Nanobody substitutions against a bacterial glyoxalase-family protein

The target was a bacterial glyoxalase/bleomycin resistance protein/dioxygenase.

Target sequence: MIEPGKNIAIKVPLHKWEETVAYYRDRVGLKVTKELKNSIGFSFGNMTLWIDRVEQQSQVDIWLELFTDDPDKAIETLGSPVRDELEPLDDVNGHWTSDPAGVILLVRNE

Starting nanobody binder, numbered sequentially like the target: QVQLVESGGGSVQAGGSLRLSCAASGVTGDIDAMGWFRQAPGKQREFVAAITWVTGTTYYADSVKGRFTITRDNAKNTMYLQMDSLKPEDTAVYYCNAKISRFSFIEYDYWGQGTQVTVSS

The predicted pose of the binder on its target:
Amino acid sequence: MIEPGKNIAIKVPLHKWEETVAYYRDRVGLKVTKELKNSIGFSFGNMTLWIDRVEQQSQVDIWLELFTDDPDKAIETLGSPVRDELEPLDDVNGHWTSDPAGVILLVRNE
Amino acid sequence: QVQLVESGGGSVQAGGSLRLSCAASGVTGDIDAMGWFRQAPGKQREFVAAITWVTGTTYYADSVKGRFTITRDNAKNTMYLQMDSLKPEDTAVYYCNAKISRFSFIEYDYWGQGTQVTVSS
């Protein structure tokens, strides 16, 4: 079974990051729940919305987390290519993949 | 590859002081927090202190509050534990811990090899 995860990340170019963070903090009014050097996490219902700055990206990208108790079977069910070259998953039991629109997915054990 | 290297352990008489350091190298993400845990012979590892990396918020176990002070130097990826008014009960191996986030929401725990602190009566 594949279920929604707890995290959504919007990857923004370096020059847009501060104003995007300010947009969600000050205009939308989301509560900041975590502050990292390159990322701000906001409370977003039962999820966290992350606004991440990336140096070598000229366009916005979206990364989603999905939970499963069987990542290998979930990849078979999704029928989409494994993209584990995106980031090493060391101790995380999961796979990177993408949906047909190019949205990056992390499918992992909870 | 992330490595945590502790230093500053040793032997001291009760009432004395020691300063521990932990330097993180090979970090390929954002340090969320660093902390110290300790384990005495025959006991479970216990939390000592932690500090959040960006905001500098500190947390202490009740047993060390007021005697130990945790600080960090973000530029050097190094945290410190100043241990004052040491007691024989503080004798333990002290372990550095770092929580490092990659892709914002993937957290990894890293541990140092430990440094021995011995407090004599």

Every structure and binding effect described here was computed, and none was measured.

Step 1. Let us begin with D30N+Y108H+Y110P. The binder's D30, in CDR1, lay against target L36 and N38 and hydrogen-bonded to N38, including its backbone. In CDR3, Y108 rested on target D90 and V92, while Y110 grazed D90. Predicted affinity fell sharply. The model could not place this variant reliably, so there were no new contacts to interpret, and the starting design remained the baseline.

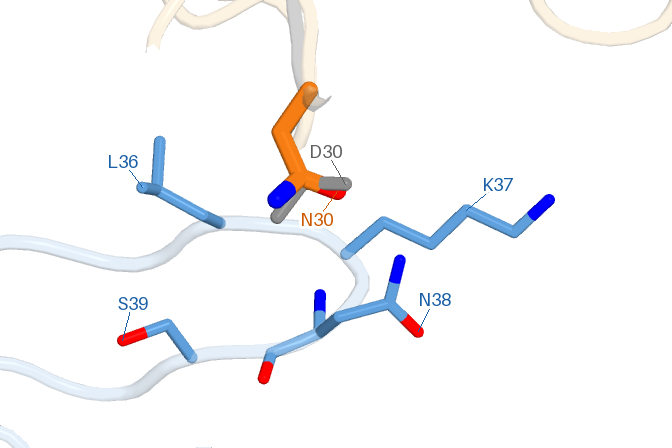
D30N beside target L36, K37, N38 and S39, with the variant overlaid on the earlier pose, the old side chain gray, the new one orange and target residues blue. Only one of the repeated predictions is pictured each time, with dashes for its possible hydrogen bonds; some don't hold up in repeat predictions, and the text doesn't count them.

Step 2. D30L+S104M+I106F changed the same aspartate and two CDR3 residues. Binder S104 touched target W50 and hydrogen-bonded to D52, and binder I106 met target L106. By the model, this variant was far less likely to bind, and its position was again uncertain. Replacing polar side chains with hydrophobic ones may have cost hydrogen bonds, but no single substitution could be blamed. The baseline stood.

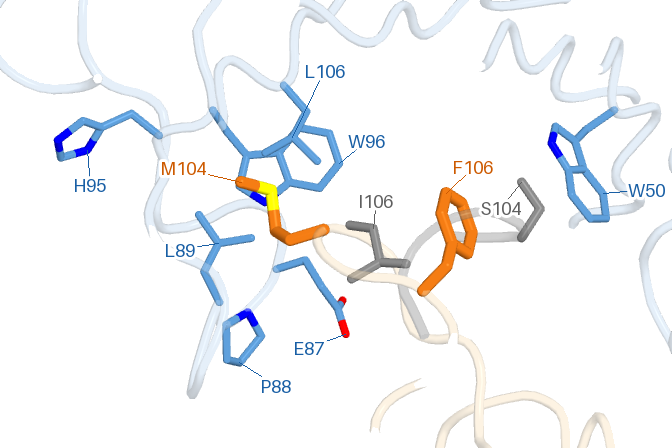
S104M+I106F overlaid on the earlier pose, with target W50, E87, W96 and L106.

Step 3. Next came Y108K alone, replacing the binder tyrosine that rested on target D90 and V92. This was predicted to improve binding. The lysine lay against target D91 and formed a salt bridge with it. A flexible, positively charged side chain probably suited this acidic loop better than an aromatic ring did. K108 entered the baseline.

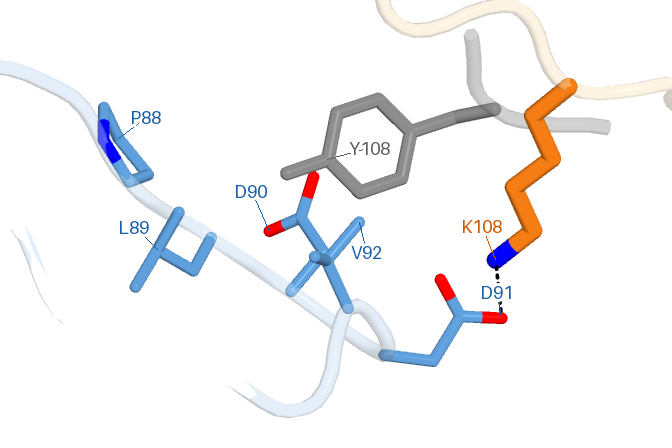
Y108K beside the target loop from P88 to V92.

Step 4. D30N now appeared by itself, at the binder position that touched target L36 and hydrogen-bonded to N38. Predicted affinity decreased, and the baseline kept its aspartate. The asparagine preserved the hydrogen bonds and the L36 contact, though it fitted less closely against N38. Such a small change in contacts explained little; aspartate's charge may have helped, either by strengthening those bonds or by complementing nearby target K37.

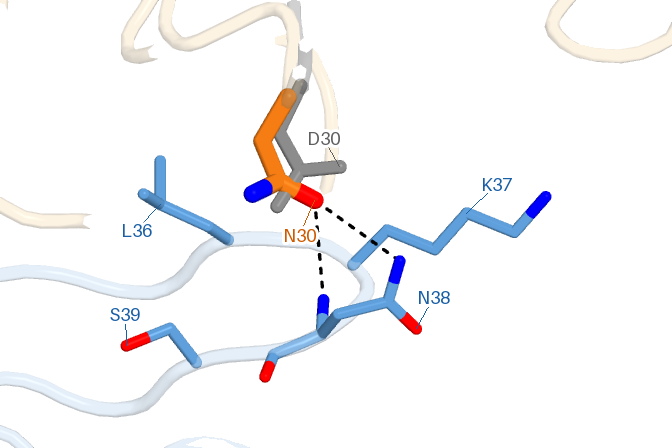
D30N with target L36, K37, N38 and S39.

Step 5. S101E+R102W+F105L reworked the binder's CDR3. S101 had brushed target L36, R102 had formed a salt bridge with D90, and F105 had sat among N7, A9, W50, E65 and L106. The combination was predicted to impair binding and was set aside. Binder E101 paired with target K34, and S104 gained hydrogen bonds to target S39 and W50. However, W102 found no stable partner, and L105 left target A9, W50 and E65 while reaching W63 and W96. The lost salt bridge and aromatic packing plausibly outweighed the gains.

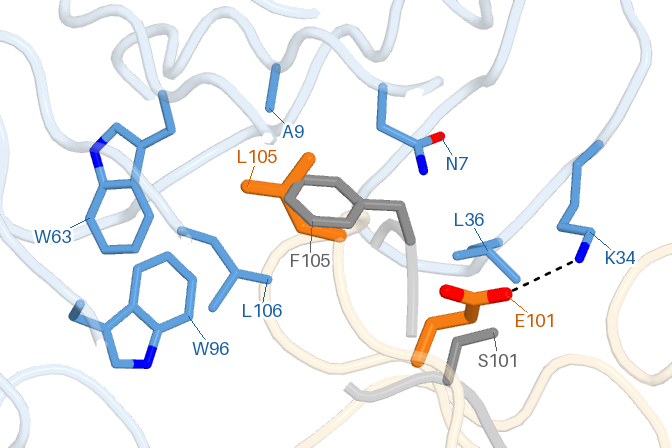
F105L+S101E with target N7, A9, K34, L36, W63, W96 and L106.

Step 6. S101H+R102H+F103Y revisited binder S101, lightly touching target L36, and R102, paired with D90. It also changed F103, which lay against target E87 and W96. Predicted affinity was higher, and all three substitutions joined the baseline. H101 nestled against target L36 and W50, Y103 met W63 and E87 and hydrogen-bonded to the E87 backbone, and H102 only skimmed E87. Binder I106 also reached target W96. Fuller packing may have more than repaid the lost salt bridges, from binder R102 to target D90 and binder E107 to target K34, though the individual contributions were not separated.

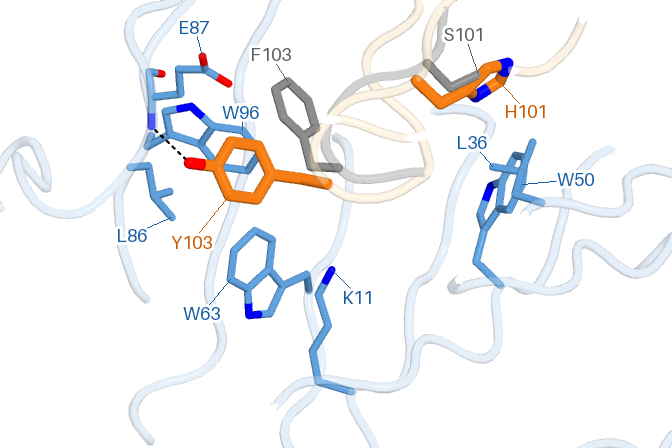
F103Y+S101H with target L36, W50, W63, E87 and W96.

Step 7. Back in CDR1, D32Y replaced a binder aspartate that touched target K34 and L36 and formed a salt bridge with K34. Predicted affinity was essentially unchanged, so the baseline retained D32. The tyrosine kept both contacts without the charge pair. Meanwhile, binder H101 hydrogen-bonded to target K34 and binder E107 regained its salt bridge there, while binder I106 left target W96. Other partners for the lysine apparently made up for the aspartate.

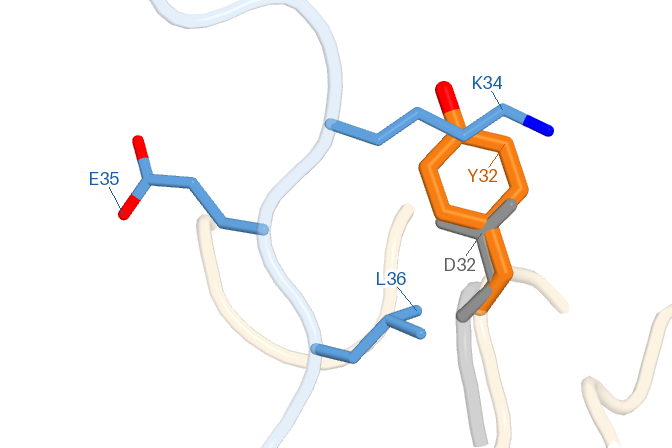
D32Y with target K34, E35 and L36.

Step 8. D30T+F105H altered the binder's link to target L36 and N38, together with the phenylalanine then surrounded by target N7, A9, W50, W96 and L106. The pair was predicted to impair binding severely and was dropped. The binder shifted, and T30 kept only a glancing contact with target L36. H105 met target W50 and W63 and hydrogen-bonded to D52, while binder S104 lost its hold on W50 and D52. New contacts from binder H102 to target D90, and binder I106 to target V92 and R108, seemingly could not offset disruption in both loops.

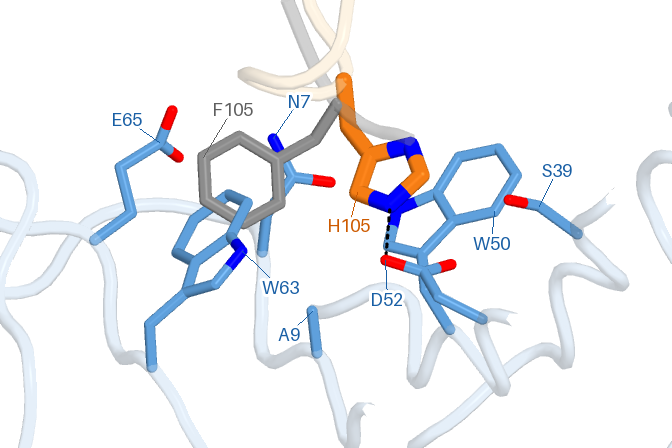
F105H with target N7, A9, W50, D52, W63 and E65.

Step 9. Consider I31T+V54A. Binder I31 just reached target L36, while V54, in CDR2, rested on E35 and L36. The model made this variant less likely to bind, leaving the baseline unchanged. T31 still brushed target L36, but A54 no longer reached E35. Trimming the valine offered the more visible explanation, although the isoleucine might also have supported the shape of CDR1.

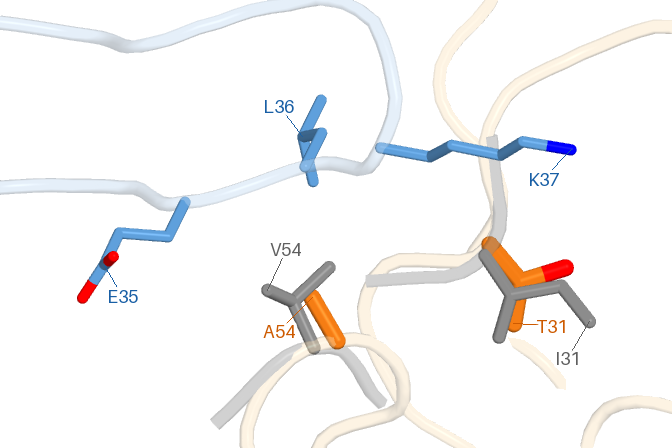
V54A+I31T with target E35, L36 and K37.

Step 10. I31L+Y103R+F105Y changed binder I31, at the edge of target L36; Y103, against W63 and E87; and F105, among N7, A9, W50, W96 and L106. Predicted affinity stayed about level, and nothing was carried forward. L31 behaved much like isoleucine. R103 kept its neighbors, formed a salt bridge with target E87 and hydrogen-bonded to the L86 backbone in place of E87's. Y105 preserved the ring's contacts and added a hydrogen bond to the target L64 backbone. The new polar interactions may only have repaid the cost of removing those groups from water.

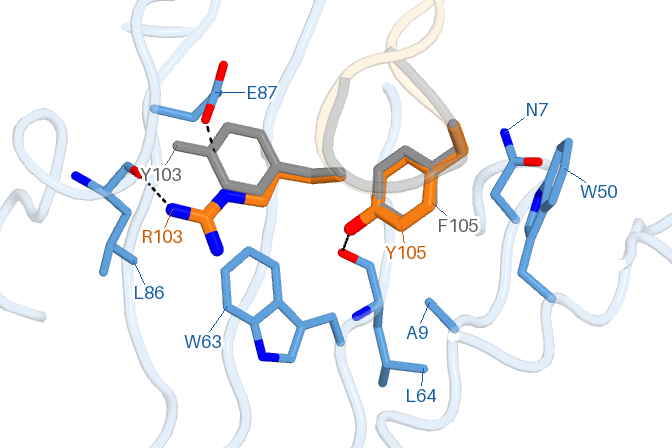
F105Y+Y103R with target N7, A9, W50, W63, L64, L86 and E87.

Step 11. In V54N+H101V+F105V, the outgoing binder residues were V54 on target E35 and L36, H101 on L36 and W50, and F105 in its hollow around A9 and W50. Predicted affinity was much lower, and the baseline held. N54 and V101 each retained only target L36, while V105 touched N7, W50 and W63 but lost A9, W96 and L106. Binder D30 also lost its hydrogen bond to the target N38 backbone. Despite some new contacts with target P88, L89 and V92, exchanging rings for small valines probably left the interface poorly filled.

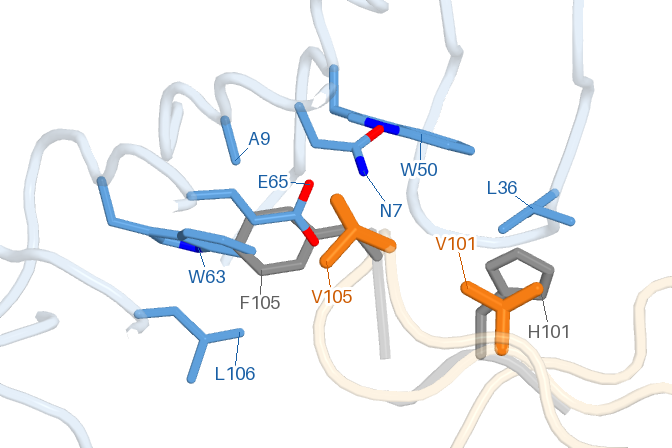
F105V+H101V with target N7, A9, L36, W50, W63, E65 and L106.

Step 12. D30P+Y103R replaced the binder residues that hydrogen-bonded to target N38 and to the E87 backbone, respectively. This pair was far less likely to bind, by the model, and was not kept. P30 touched target L36 without bonding to N38, and R103 lay against E87 and P88 without the salt bridge seen earlier. Binder S104 also let go of target W50 and D52, although binder H102 and E107 gained polar contacts. Since arginine had been tolerated in step 10, suspicion fell more on the proline, but the accompanying substitutions differed.

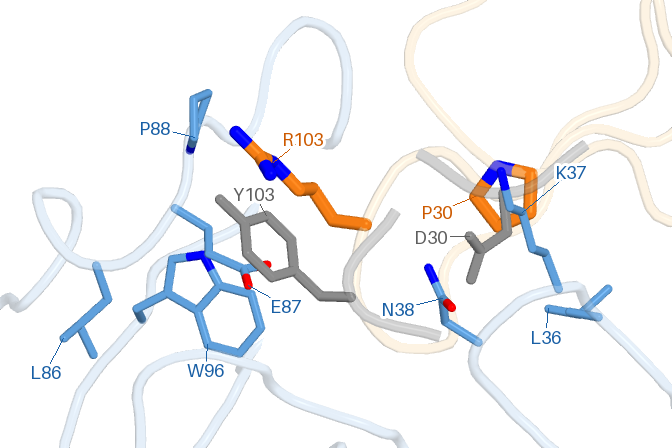
Y103R+D30P with target L36, K37, N38, E87, P88 and W96.

Step 13. Y103F+I106Y removed a hydroxyl from the binder residue that touched target W63 and hydrogen-bonded to E87, and enlarged the one touching target W96 and L106. Predicted affinity increased, and this became the baseline. The restored F103 gave up the hydrogen bond and settled among target E87, L89, W96 and L106. Binder Y106 reached instead to target V92 and R108. The rings probably covered this largely hydrophobic surface better as a pair, so neither could take the credit alone.

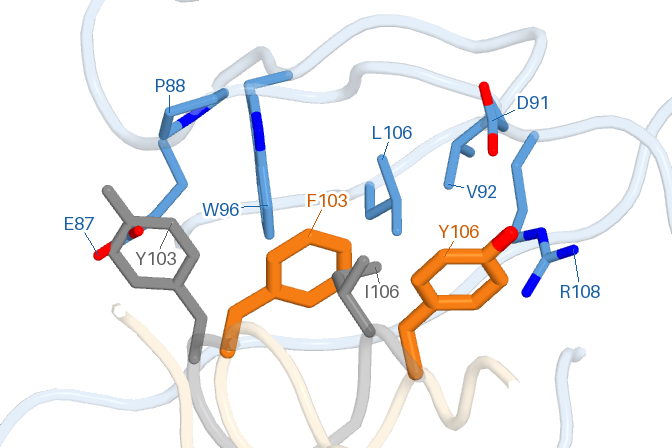
Y103F+I106Y with target E87, V92, W96, L106 and R108.

Step 14. T52R+Y106D introduced charges at binder T52, a CDR2 residue without a lasting target contact, and at Y106, which lay against target V92 and R108. A large decrease in predicted affinity followed, and the baseline was retained. R52 came close to target K34, where the like charges would be expected to repel. D106 only grazed target V92 and R108 and formed no salt bridge with the arginine. Repulsion and lost packing could both have contributed.

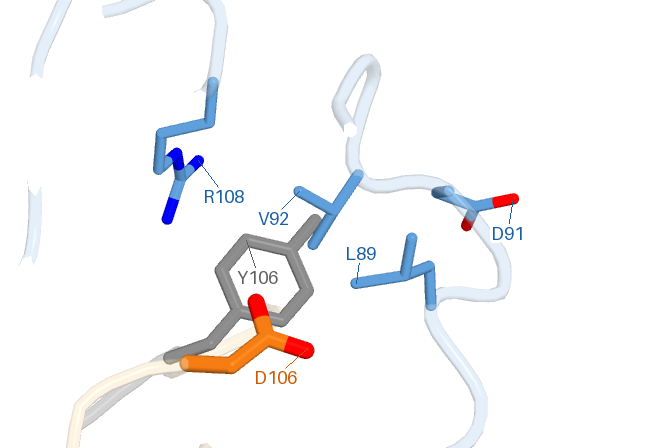
Y106D with target L89, D91, V92 and R108.

Step 15. D30Y+I31N+D32N rewrote a stretch of the binder's CDR1: D30 bonded to target N38, I31 near L36, and D32 paired with K34. The set was predicted to impair binding greatly, and the baseline stayed as it was. No dependable placement emerged, so any explanation was tentative. Removing both negative charges near target K34 and K37, while adding bulk at binder position 30, may have unsettled this side of the interface.

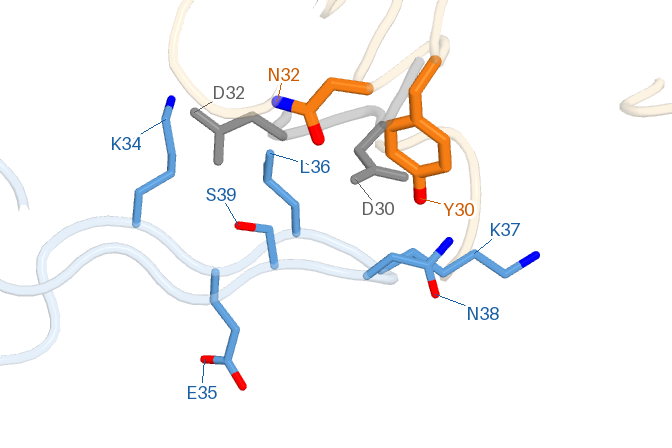
D30Y+D32N with target residues K34 through S39.

Step 16. D30E kept the charge and added a methylene to the binder side chain that lay against target L36 and N38. Predicted affinity dropped steeply, so D30 stayed in the baseline. The glutamate still hydrogen-bonded to target N38 and even added a bond to the K37 backbone, with its packing moving from N38 to K37. Those contacts did not explain the loss. Taken with step 4, the result suggested that this site favored aspartate's short reach as well as its charge.

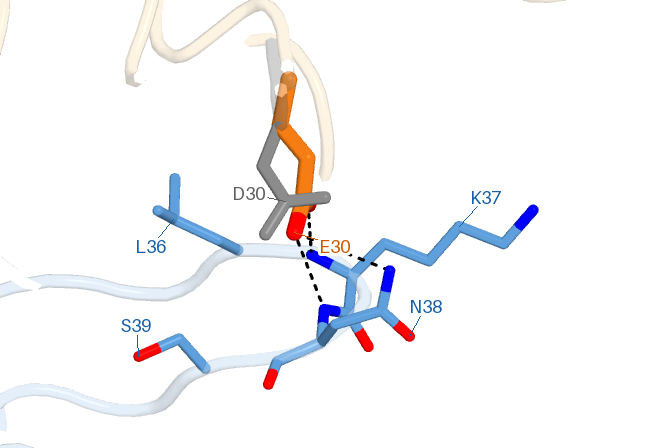
D30E with target L36, K37, N38 and S39.

Step 17. S104W put a large ring in place of the binder serine that touched target W50 and hydrogen-bonded to D52. Predicted affinity was lower, and the baseline kept serine. The tryptophan spread across target N7, A9, W50, W63, L64, E65, W96 and L106, but lost the D52 bond. Binder F105 moved away from target N7, A9 and W50 toward V92 and R108. Here extensive contact apparently came at the price of displacing a neighbor that already fitted well.

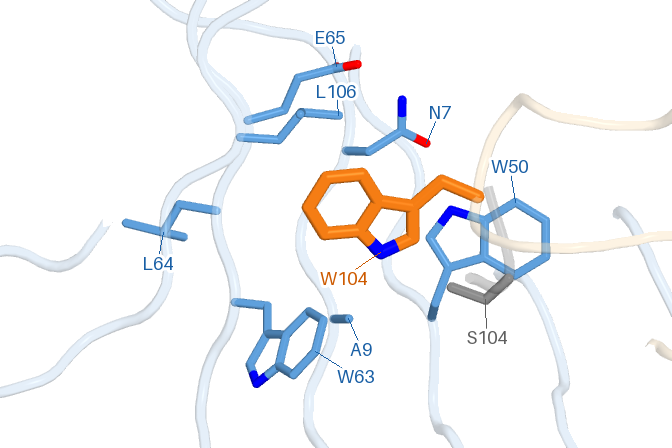
S104W with target N7, A9, W50, W63, L64, E65 and L106.

Step 18. D30E+S104P changed the binder's hydrogen-bonding partners for target N38 and D52 together. By the model, binding became much less likely, and the pair was discarded. E30 bonded to the target backbone at K37 and N38. P104 left target W50 and D52 for A9, W63 and W96, while binder F103 traded target W96 for D52. Because D30E alone had already caused a large predicted loss, the proline's own effect remained unclear.

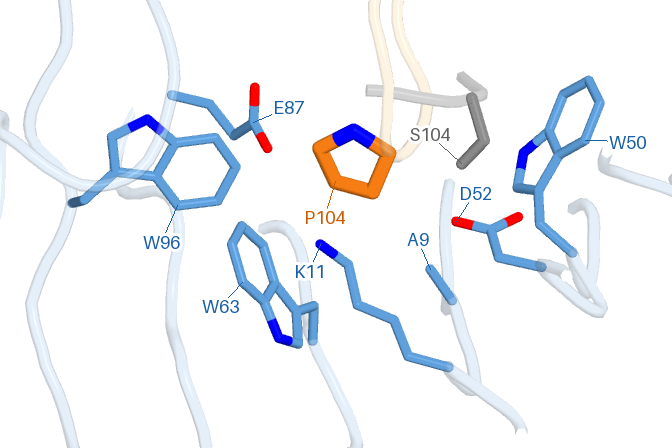
S104P with target A9, W50, D52, W63 and W96.

Step 19. F103L+Y106F changed binder F103, among target E87, L89, W96 and L106, and binder Y106, against target V92 and R108. Predicted affinity hardly moved, and the baseline was kept. L103 touched target W63, L86, E87 and W96, and its backbone hydrogen-bonded to K11. F106 left target R108 and covered E87, L89, V92, W96 and L106, while binder K108 reached target D90. The phenylalanine seemed to take over ground vacated at position 103, suggesting that these binder positions could share the same job.

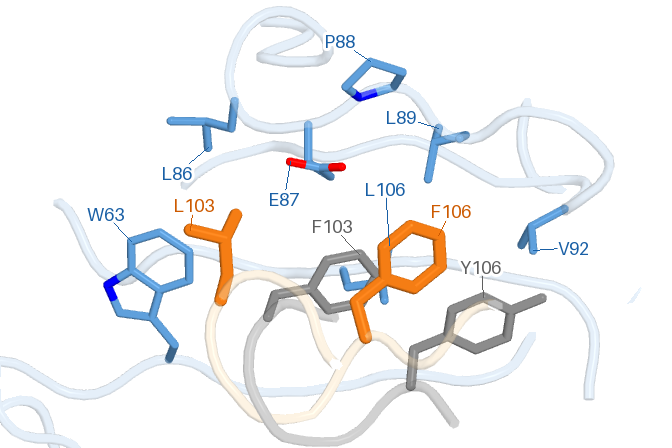
F103L+Y106F with target W63, L86, E87, L89, V92 and L106.

The best design overall was therefore the baseline from step 13. It differed from the start by S101H+R102H+I106Y+Y108K, with position 103 back at phenylalanine. Its predicted affinity was far higher than the starting design's, and the model was confident in its interface.

Final binder sequence: QVQLVESGGGSVQAGGSLRLSCAASGVTGDIDAMGWFRQAPGKQREFVAAITWVTGTTYYADSVKGRFTITRDNAKNTMYLQMDSLKPEDTAVYYCNAKIHHFSFYEKDYWGQGTQVTVSS

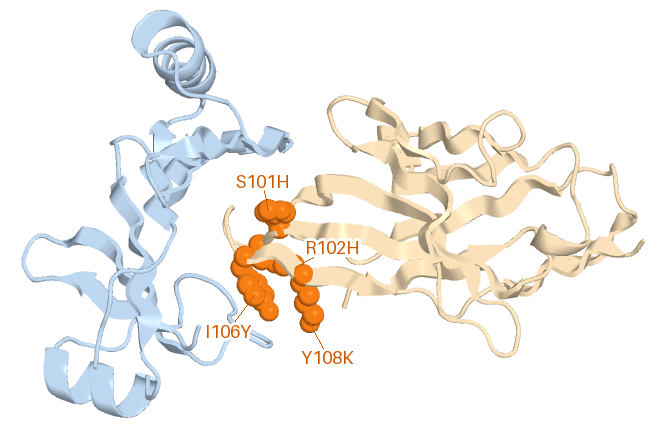
The whole final complex, with the target pale blue, the binder pale orange and the side chains that differ from the start as orange spheres.

So what did this target want? Along its K34 to N38 edge, the predictions favored aspartate at binder position 30, hydrogen-bonded to target N38. Even asparagine and glutamate lowered predicted affinity. Binder V54 and T55 supplied packing at target E35, and H101 spanned target K34, L36 and W50. Binder D32 paired with target K34, although tyrosine served about as well.

In the center, the predictions favored a small hydrogen-bonding serine at binder position 104, facing target D52, beside an aromatic ring at 105, against target N7, A9 and W50. Binder F103 and Y106 covered the surface from target L89 and V92 to W96, L106 and R108, with leucine and phenylalanine a comparable pair. Lysine at binder position 108 complemented target D91.

The predictions argued against replacing binder D30 or crowding position 104. With less certainty, since these substitutions came in combinations, they also disfavored smaller side chains at binder positions 54 and 105, aspartate at 106, and a positive charge at 52 near target K34. Throughout, added contacts did not guarantee higher predicted affinity, and the favored side chains were those that fitted alongside their neighbors.